The target was the bacterial His-Xaa-Ser system protein HxsD.

Target sequence: MADEQQPDLRLEFDESIHNVDAIKRAAYAMMKRAVCNIRMVDGVLVCELTAASDEPLEGLARDFRREVLDQDLRLSIEAQTEPLRNLVLGLAFSRVGQNGEVH

Starting antibody Fv, numbered sequentially along each chain: VH: QVQLQQPGTELVNPGASLKMSCKTSGYLFTSYPMHWVKQTPGQGLEWIGAIDPEDGETSYSQKFKGKATLTTDTSSSTAYMQLSSLTSEDSAVYYCARDDIPSLDYWGQGTSVTVSS VL: QIVLTQSPSSLAVSVGEKVTLSCKSSQSFPENSIFGLLIAWYQQKSGRSPKLLLHWADDRYSGVPDRFTGSGSGTDFTLTISSVKAEDLAVYYCQQQTPDGATFGGGTKLEIK

Co-folded model of the target and the binder:
């Protein structure tokens, strides 16, 4: 008897828009709420979720998608910090008595 | 460049409390949880706990509940660990380390704590 | 509750040899779950802080030489150094981390003959 479990949710993410690392981080953040399996099918990242409890699946799906977006933003901020740090170092070397500081 | 700065050494009396710092720079402090790790000679690395600076939420190894208290000061981008009721068994190096989920990508240089009379 | 068991506890090899270090986790996750990849590896040289080598079992961290590779999933993980250099003298730790906490393995000391 094949005992392969069907997931409770199947969520798809376009690889050209989403980073697989963001999806893995989202799954990690939600580990207590769902088990996640990720597959690549023709440029689409397919996330199969199995809920850890009897919570409403619509809420789980919404929260997972939000978490993916939050992790995408975090990764985007990391990618930007190196240029910002280089800019700050450049300003420190080029000025005395600094003015016009951002925040 | 990401940096985590810790005091190099602390010499303390038995029974005292010690609050040690981990001052960070080069990244957005509130975006990364901070972990604390103990290392004694011959025992390797031992996880103490973690704190999320965004909301102050903490988790602790069972061994360190009641011994360690983790806090942050977001205005100074600094994480703190307080150790209470110090004994000679608390003599160790204590690291802070940044959590780049799910791993510790930047580490402080460690604070060497010696508990003696 | 997670226990990571590393083996061997120490070994000595010559420069250029291939080494494989083992890490076994007491935590089992459902088959095909990405959580079966939650292992990081650290290198610690004497007198220094640990340095992240790999995370997600086989993802090499930025700046880490390609002679360091990871493999495994579920409960059995390995770190392989394809051609050991003298500078690889260190203790190697595996780590597993979840939102509830982390644990380290006991370490493997790699010595160079």
């Amino acid at each position: 008897m094949a005992d392969e479990q069907q997931p409770d949710l199947r969520l798809e993410f376009d690889e050209s828009i989403h980073n697989v690392d963001a999806i893995k981080r989202a799954a990690y953040a939600m580990m207590k709420r769902a088990v996640c399996n990720i597959r690549m099918v023709d440029g689409v990242l397919v996330c199969e979720l199995t809920a850890a409890s009897d919570e409403p699946l619509e809420g789980l799906a919404r929260d997972f998608r939000r978490e993916v977006l939050d992790q995408d933003l975090r990764l985007s901020i990391e990618a930007q910090t190196e240029p910002l740090r280089n800019l700050v170092l450049g300003l420190a070397f080029s000025r005395v008595g600094q003015n016009g500081e951002v925040h | 460049q990401v940096q985590l700065q810790q005091p190099g050494t602390e010499l303390v009396n038995p029974g005292a409390s010690l609050k040690m710092s981990c001052k960070t720079s080069g990244y957005l402090f509130t975006s990364y949880p901070m972990h604390w790790v103990k290392q004694t000679p011959g025992q390797g690395l031992e996880w103490i706990g973690a704190i999320d600076p965004e909301d102050g939420e903490t988790s602790y190894s069972q061994k360190f509940k009641g011994k360690a208290t983790l806090t942050t000061d977001t205005s100074s981008s600094t994480a703190y660990m307080q150790l209470s009721s110090l004994t000679s068994e608390d003599s160790a190096v204590y690291y802070c380390a940044r959590d780049d989920i799910p791993s510790l990508d930047y580490w402080g240089q460690g604070t060497s704590v010696t508990v003696s009379s | 509750q997670i226990v990571l068991t590393q083996s061997p506890s120490s070994l000595a090899v010559s420069v250029g040899e291939k080494v494989t270090l083992s890490c076994k986790s007491s935590q089992s996750f459902p088959e095909n779950s990405i959580f079966g990849l939650l292992i990081a590896w650290y290198q610690q040289k004497s007198g220094r802080s640990p340095k992240l080598l790999l995370h997600w079992a086989d993802d090499r961290y930025s700046g880490v030489p390609d002679r360091f590779t990871g493999s495994g999933s579920g409960t059995d993980f390995t770190l392989t150094i394809s051609s050991v250099k003298a500078e690889d003298l260190a203790v190697y730790y595996c780590q597993q981390q979840t939102p509830d906490g982390a644990t380290f393995g006991g370490g493997t000391k790699l010595e160079i003959k």

All structures and outcomes described here were predicted by a model, and none was measured.

The first mutant combined VH Y32L with VL F35Q and P99R, and predicted binding was greatly reduced from the starting design. VH Y32 had contacted target R74 and hydrogen-bonded to E78, while VL F35 and P99 had covered a hydrophobic patch around target M31. The mutant could not be placed reliably, leaving the responsible mutation unidentified.

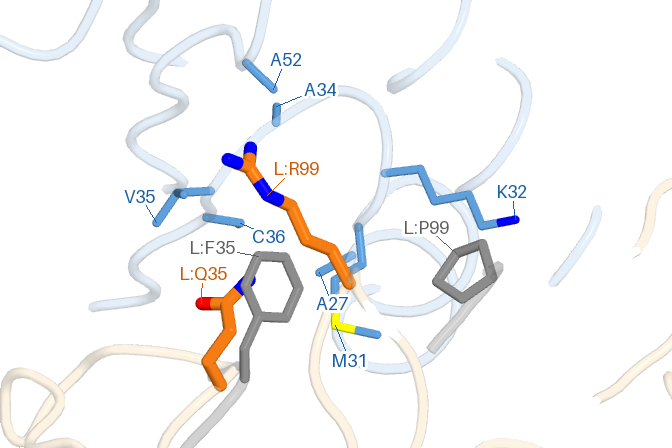
VL F35Q and P99R near target A27, M31, K32 and V35, with old side chains gray, new ones orange and target residues blue. Only one of the repeated predictions is pictured each time, with dashes for its possible hydrogen bonds; only those that persist from model to model count as bonds in the text.

VL L38Y with W56L also sharply diminished computed binding. VL L38 had rested against target Y28, and VL W56 against target K24. No dependable complex emerged, although crowding by the tyrosine or loss of the broad tryptophan ring could have contributed.

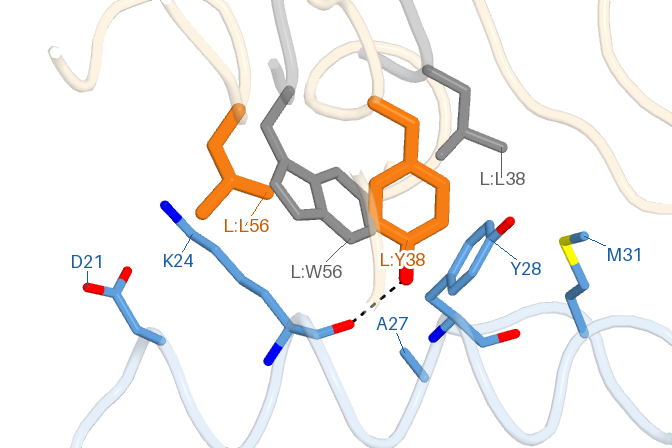
VL L38Y and W56L with target K24, Y28 and M31.

VH Y32H with D100Y improved predicted binding, and this mutant became the working design. The histidine kept the hydrogen bond and contact with target E78 but no longer lay against R74. VH Y100 only grazed target R25, replacing a salt bridge. These contacts did not explain the gain.

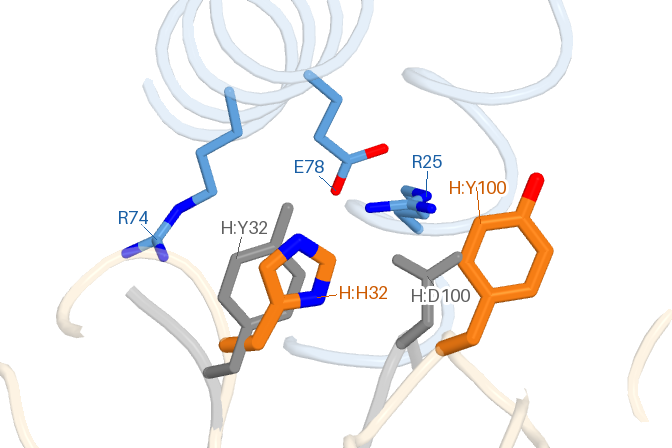
VH Y32H and D100Y with target R25, R74 and E78.

For VH Y100F with VL S33T and T98Y, the predicted effect was strongly negative. Previously, VL S33 had hydrogen-bonded to the target C36 backbone, and VL T98 had touched target M31 and made a backbone hydrogen bond to Y28. Added bulk may have disturbed these contacts, but the mutant's position was too uncertain to tell.

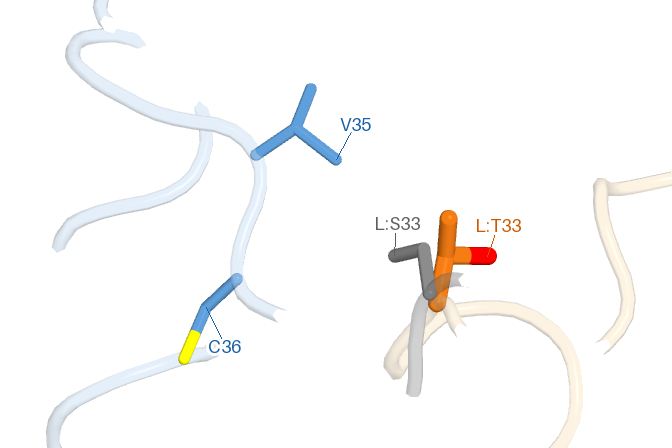
VL S33T beside target V35 and C36.

VH L28G with VL P99I was much less likely to bind, by the model, and gave no reliable complex. VH L28 had only brushed target I77, whereas VL P99 had sat against target Y28 and M31. Both mutations allow more backbone freedom, which may have loosened the loops.

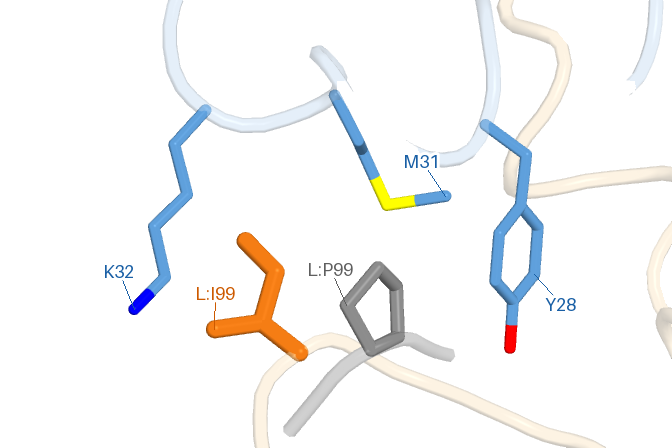
VL P99I, overlaid on the earlier design's pose, with target Y28, M31 and K32.

Computed binding fell steeply with VH Y100F, VH P102V and VL I34F. VH P102 had contacted target Y28. VL I34 had nestled against target K24 and I38 while pairing its backbone with strand residue C36. A phenyl ring might not fit there, though no trustworthy structure was obtained.

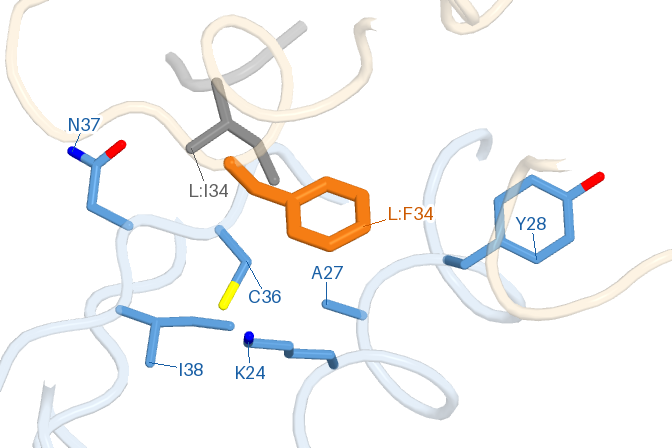
VL I34F among target K24, A27, C36 and I38.

VH S31L alone was predicted to boost binding and was carried forward. Serine had scarcely reached target R74, but leucine lay against both R74 and E78, and VH R98 gained a salt bridge to E78. The leucine probably exploited the nonpolar stems of these charged helix residues.

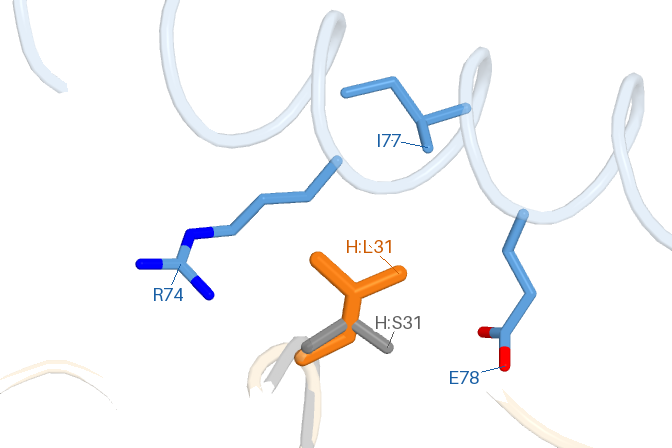
VH S31L with target R74, I77 and E78.

VL F35N left predicted binding essentially unchanged and was not retained. Phenylalanine had spanned target A27, M31 and V35, whereas asparagine kept only M31. VL F29 and L38 closed in on that methionine, perhaps compensating for the missing ring.

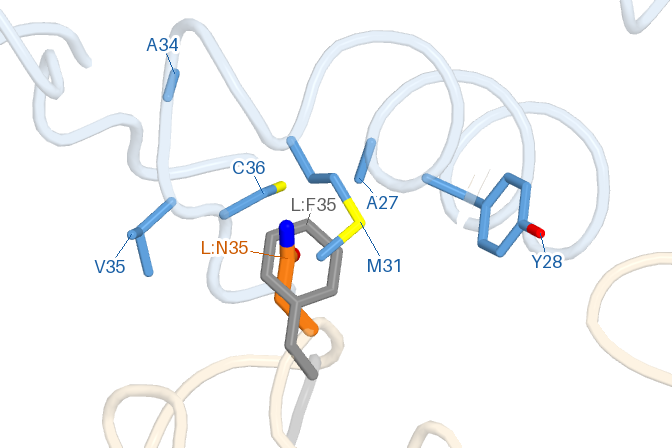
VL F35N with target A27, M31 and V35.

With VL S33L and T98S, computed binding went far down. The leucine turned a marginal contact into a closer one with target V35 and N37, and VL S98 preserved the threonine's interactions. However, VH I101, VH P102 and VL I34 lost contact with target R25, Y28 and K24, respectively. Bulk beside the strand may have shifted the binder off the helix.

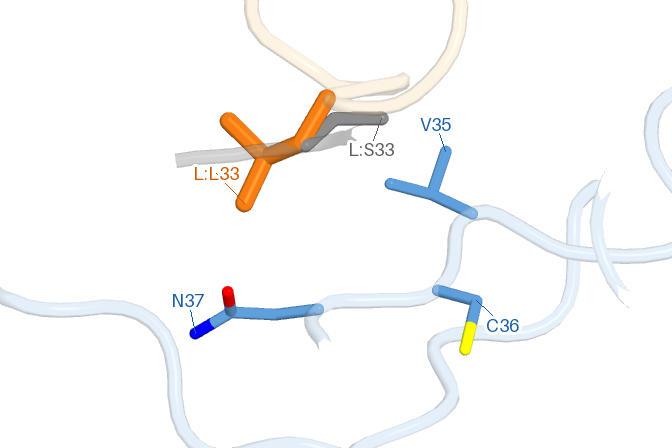
VL S33L beside target V35, C36 and N37.

The predicted effect of VH L31D was negative. Aspartate made a backbone hydrogen bond to target R74 but gave up leucine's side-chain contacts, and VH H32 no longer nestled against target E78. A short, acidic side chain seemed poorly suited to covering this helix next to a glutamate.

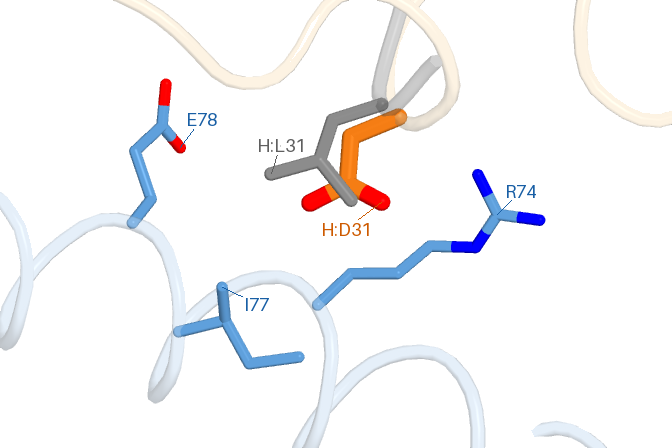
VH L31D with target R74, I77 and E78.

VH H32R and R98L with VL F29I made little difference to predicted binding and were not kept. The hydrogen bond and salt bridge to target E78 disappeared, as did a faint VL F29 contact with target M31. VH L31 reached target I77, while VL D59 approached the like-charged target D21. The polar bonds to E78 thus appeared dispensable in this combination.

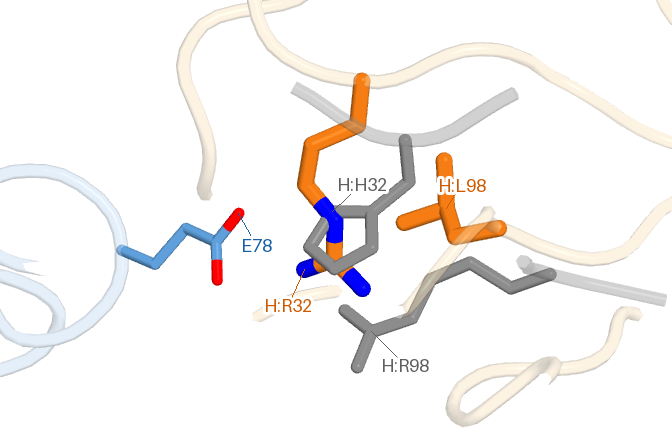
VH H32R and R98L near target E78.

VL F35D with L38Y was predicted to diminish binding greatly. Aspartate only skimmed the target A27, M31 and V35 patch, tyrosine added target M31 to its Y28 contact, and VH L31 lost target R74. Since VL F35N had been tolerated, the new charge or the tyrosine's bulk was a likelier cause than loss of the ring.

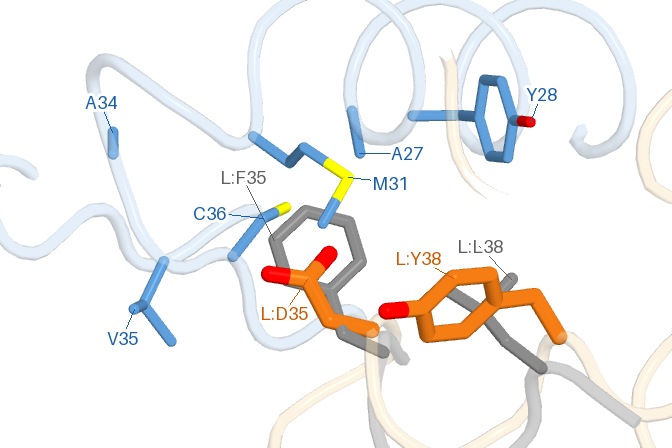
VL F35D and L38Y with target A27, Y28, M31 and V35.

The model rated VH G26P with VL F35L and P99F far less likely to bind. Proline lost the VH G26 backbone hydrogen bond to target R85, and VL L35 retained only target M31. VL F99 contacted target M31 and K32 instead of Y28 and M31, and the salt bridge from VL D100 to K32 broke. New contacts with target R25 and N37 evidently did not compensate.

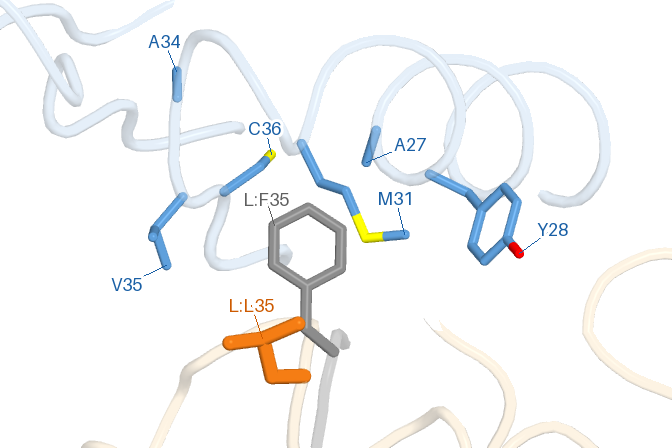
VL F35L with target A27, M31 and V35.

VH T30R with I101L reduced predicted binding. Position 30 stayed marginal to target R74, and VH L101 contacted target R25 and Y28 as isoleucine had. VL contacts around target Y28 and M31 increased, but VH L31 lost target R74. Repulsion between VH R30 and target R74 was possible, though neither mutation was tested alone.

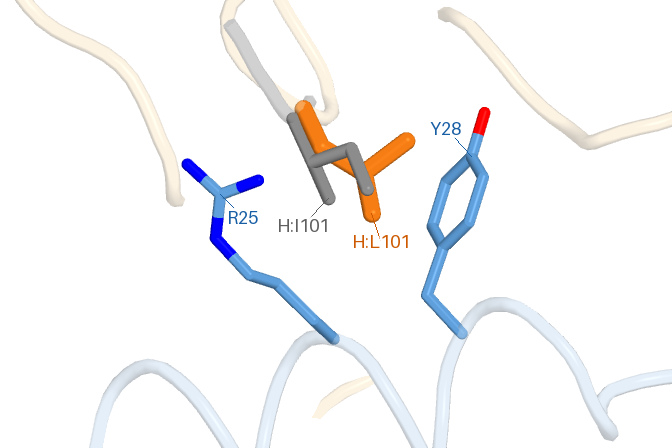
VH I101L with target R25 and Y28.

VH L28F, L31K and P102L together had a strongly negative predicted effect. The original residues had contacted target T81, R74 with E78, and Y28, respectively. The mutations therefore touched separate parts of the interface, and without a credible complex their effects could not be distinguished.

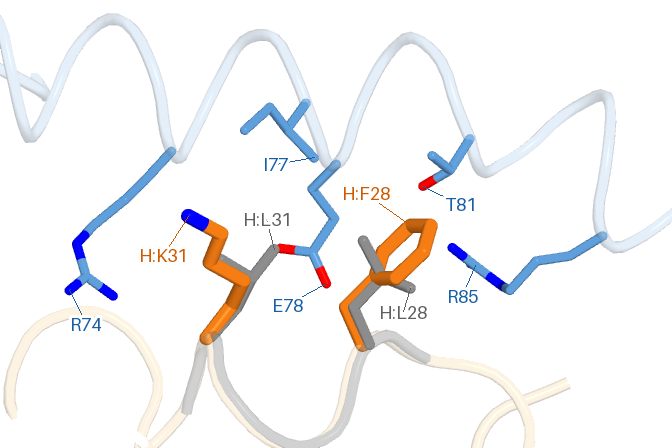
VH L28F and L31K, overlaid on the earlier design's pose, with target R74, E78 and T81.

Computed binding went up with VH T58I, VL F29Y and VL G36A, which all entered the working design. VL Y29 settled against target M31, which phenylalanine had only grazed, and VL F35 gained contact with target Y28. Neither VH position 58 nor VL position 36 steadily contacted the target, before or after. Better coverage of the hydrophobic patch may have helped, but no single mutation could be credited.

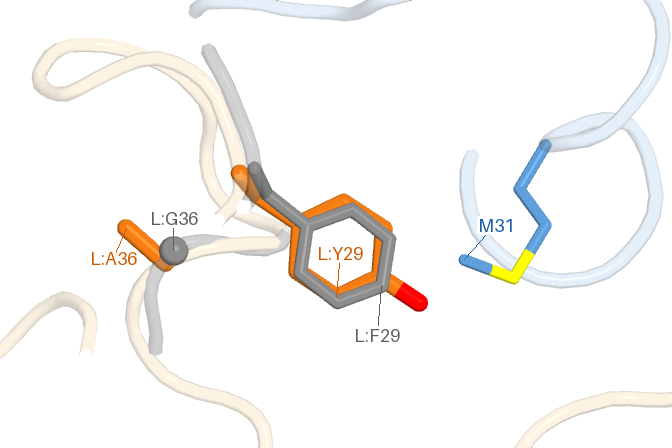
VL F29Y and G36A near target M31.

Predicted binding was about the same with VH T30L, which was not adopted. Like threonine, leucine hardly reached target R74. At target R85, a contact from VH L28 replaced the backbone hydrogen bond from VH G26.

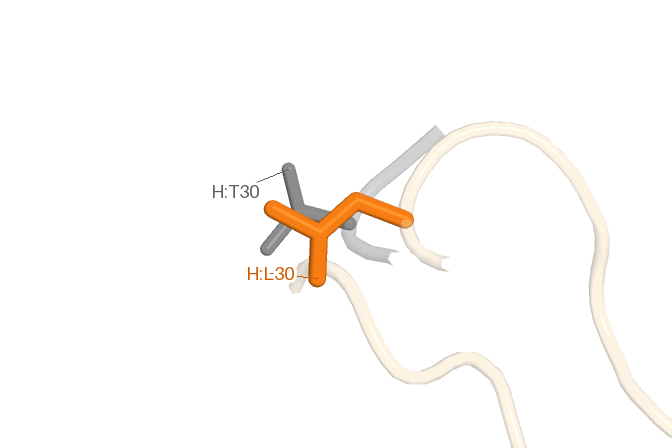
VH T30L, with no target residue close enough to be drawn.

The best design overall carried VH S31L, Y32H, T58I and D100Y with VL F29Y and G36A. Its interface was modelled with confidence, and predicted binding was greatly improved over the start.

Final sequence: VH: QVQLQQPGTELVNPGASLKMSCKTSGYLFTLHPMHWVKQTPGQGLEWIGAIDPEDGEISYSQKFKGKATLTTDTSSSTAYMQLSSLTSEDSAVYYCARDYIPSLDYWGQGTSVTVSS VL: QIVLTQSPSSLAVSVGEKVTLSCKSSQSYPENSIFALLIAWYQQKSGRSPKLLLHWADDRYSGVPDRFTGSGSGTDFTLTISSVKAEDLAVYYCQQQTPDGATFGGGTKLEIK

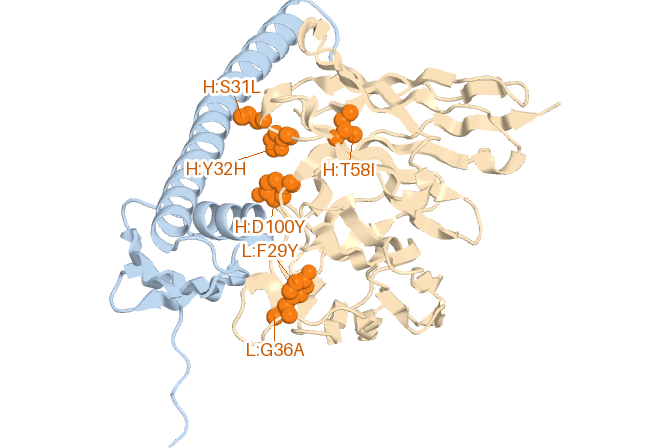
The final complex, with the target pale blue, the binder pale orange and side chains differing from the start as orange spheres.

Overall, the predictions favored nonpolar and aromatic coverage of target Y28 and M31, supplied by VH I101 and P102 and by VL Y29, F35, L38, T98 and P99, although VL position 35 also accepted a neutral amide. Along the target strand, they favored a small VL S33 beside I34, whose backbone paired with target C36. VL W56 covered target K24, and an acidic VL D100 complemented target K32. At target R74 and E78, leucine at VH position 31 outperformed serine and aspartate, the clearest single-residue preference, while the polar bonds from VH H32 and R98 appeared less critical.

The predictions argued against aspartate at VH position 31. They also disfavored every mutant that replaced VL P99 or VH P102, enlarged VL S33, I34 or L38, or put an acid at VL position 35, although those mutations were tested only in combination.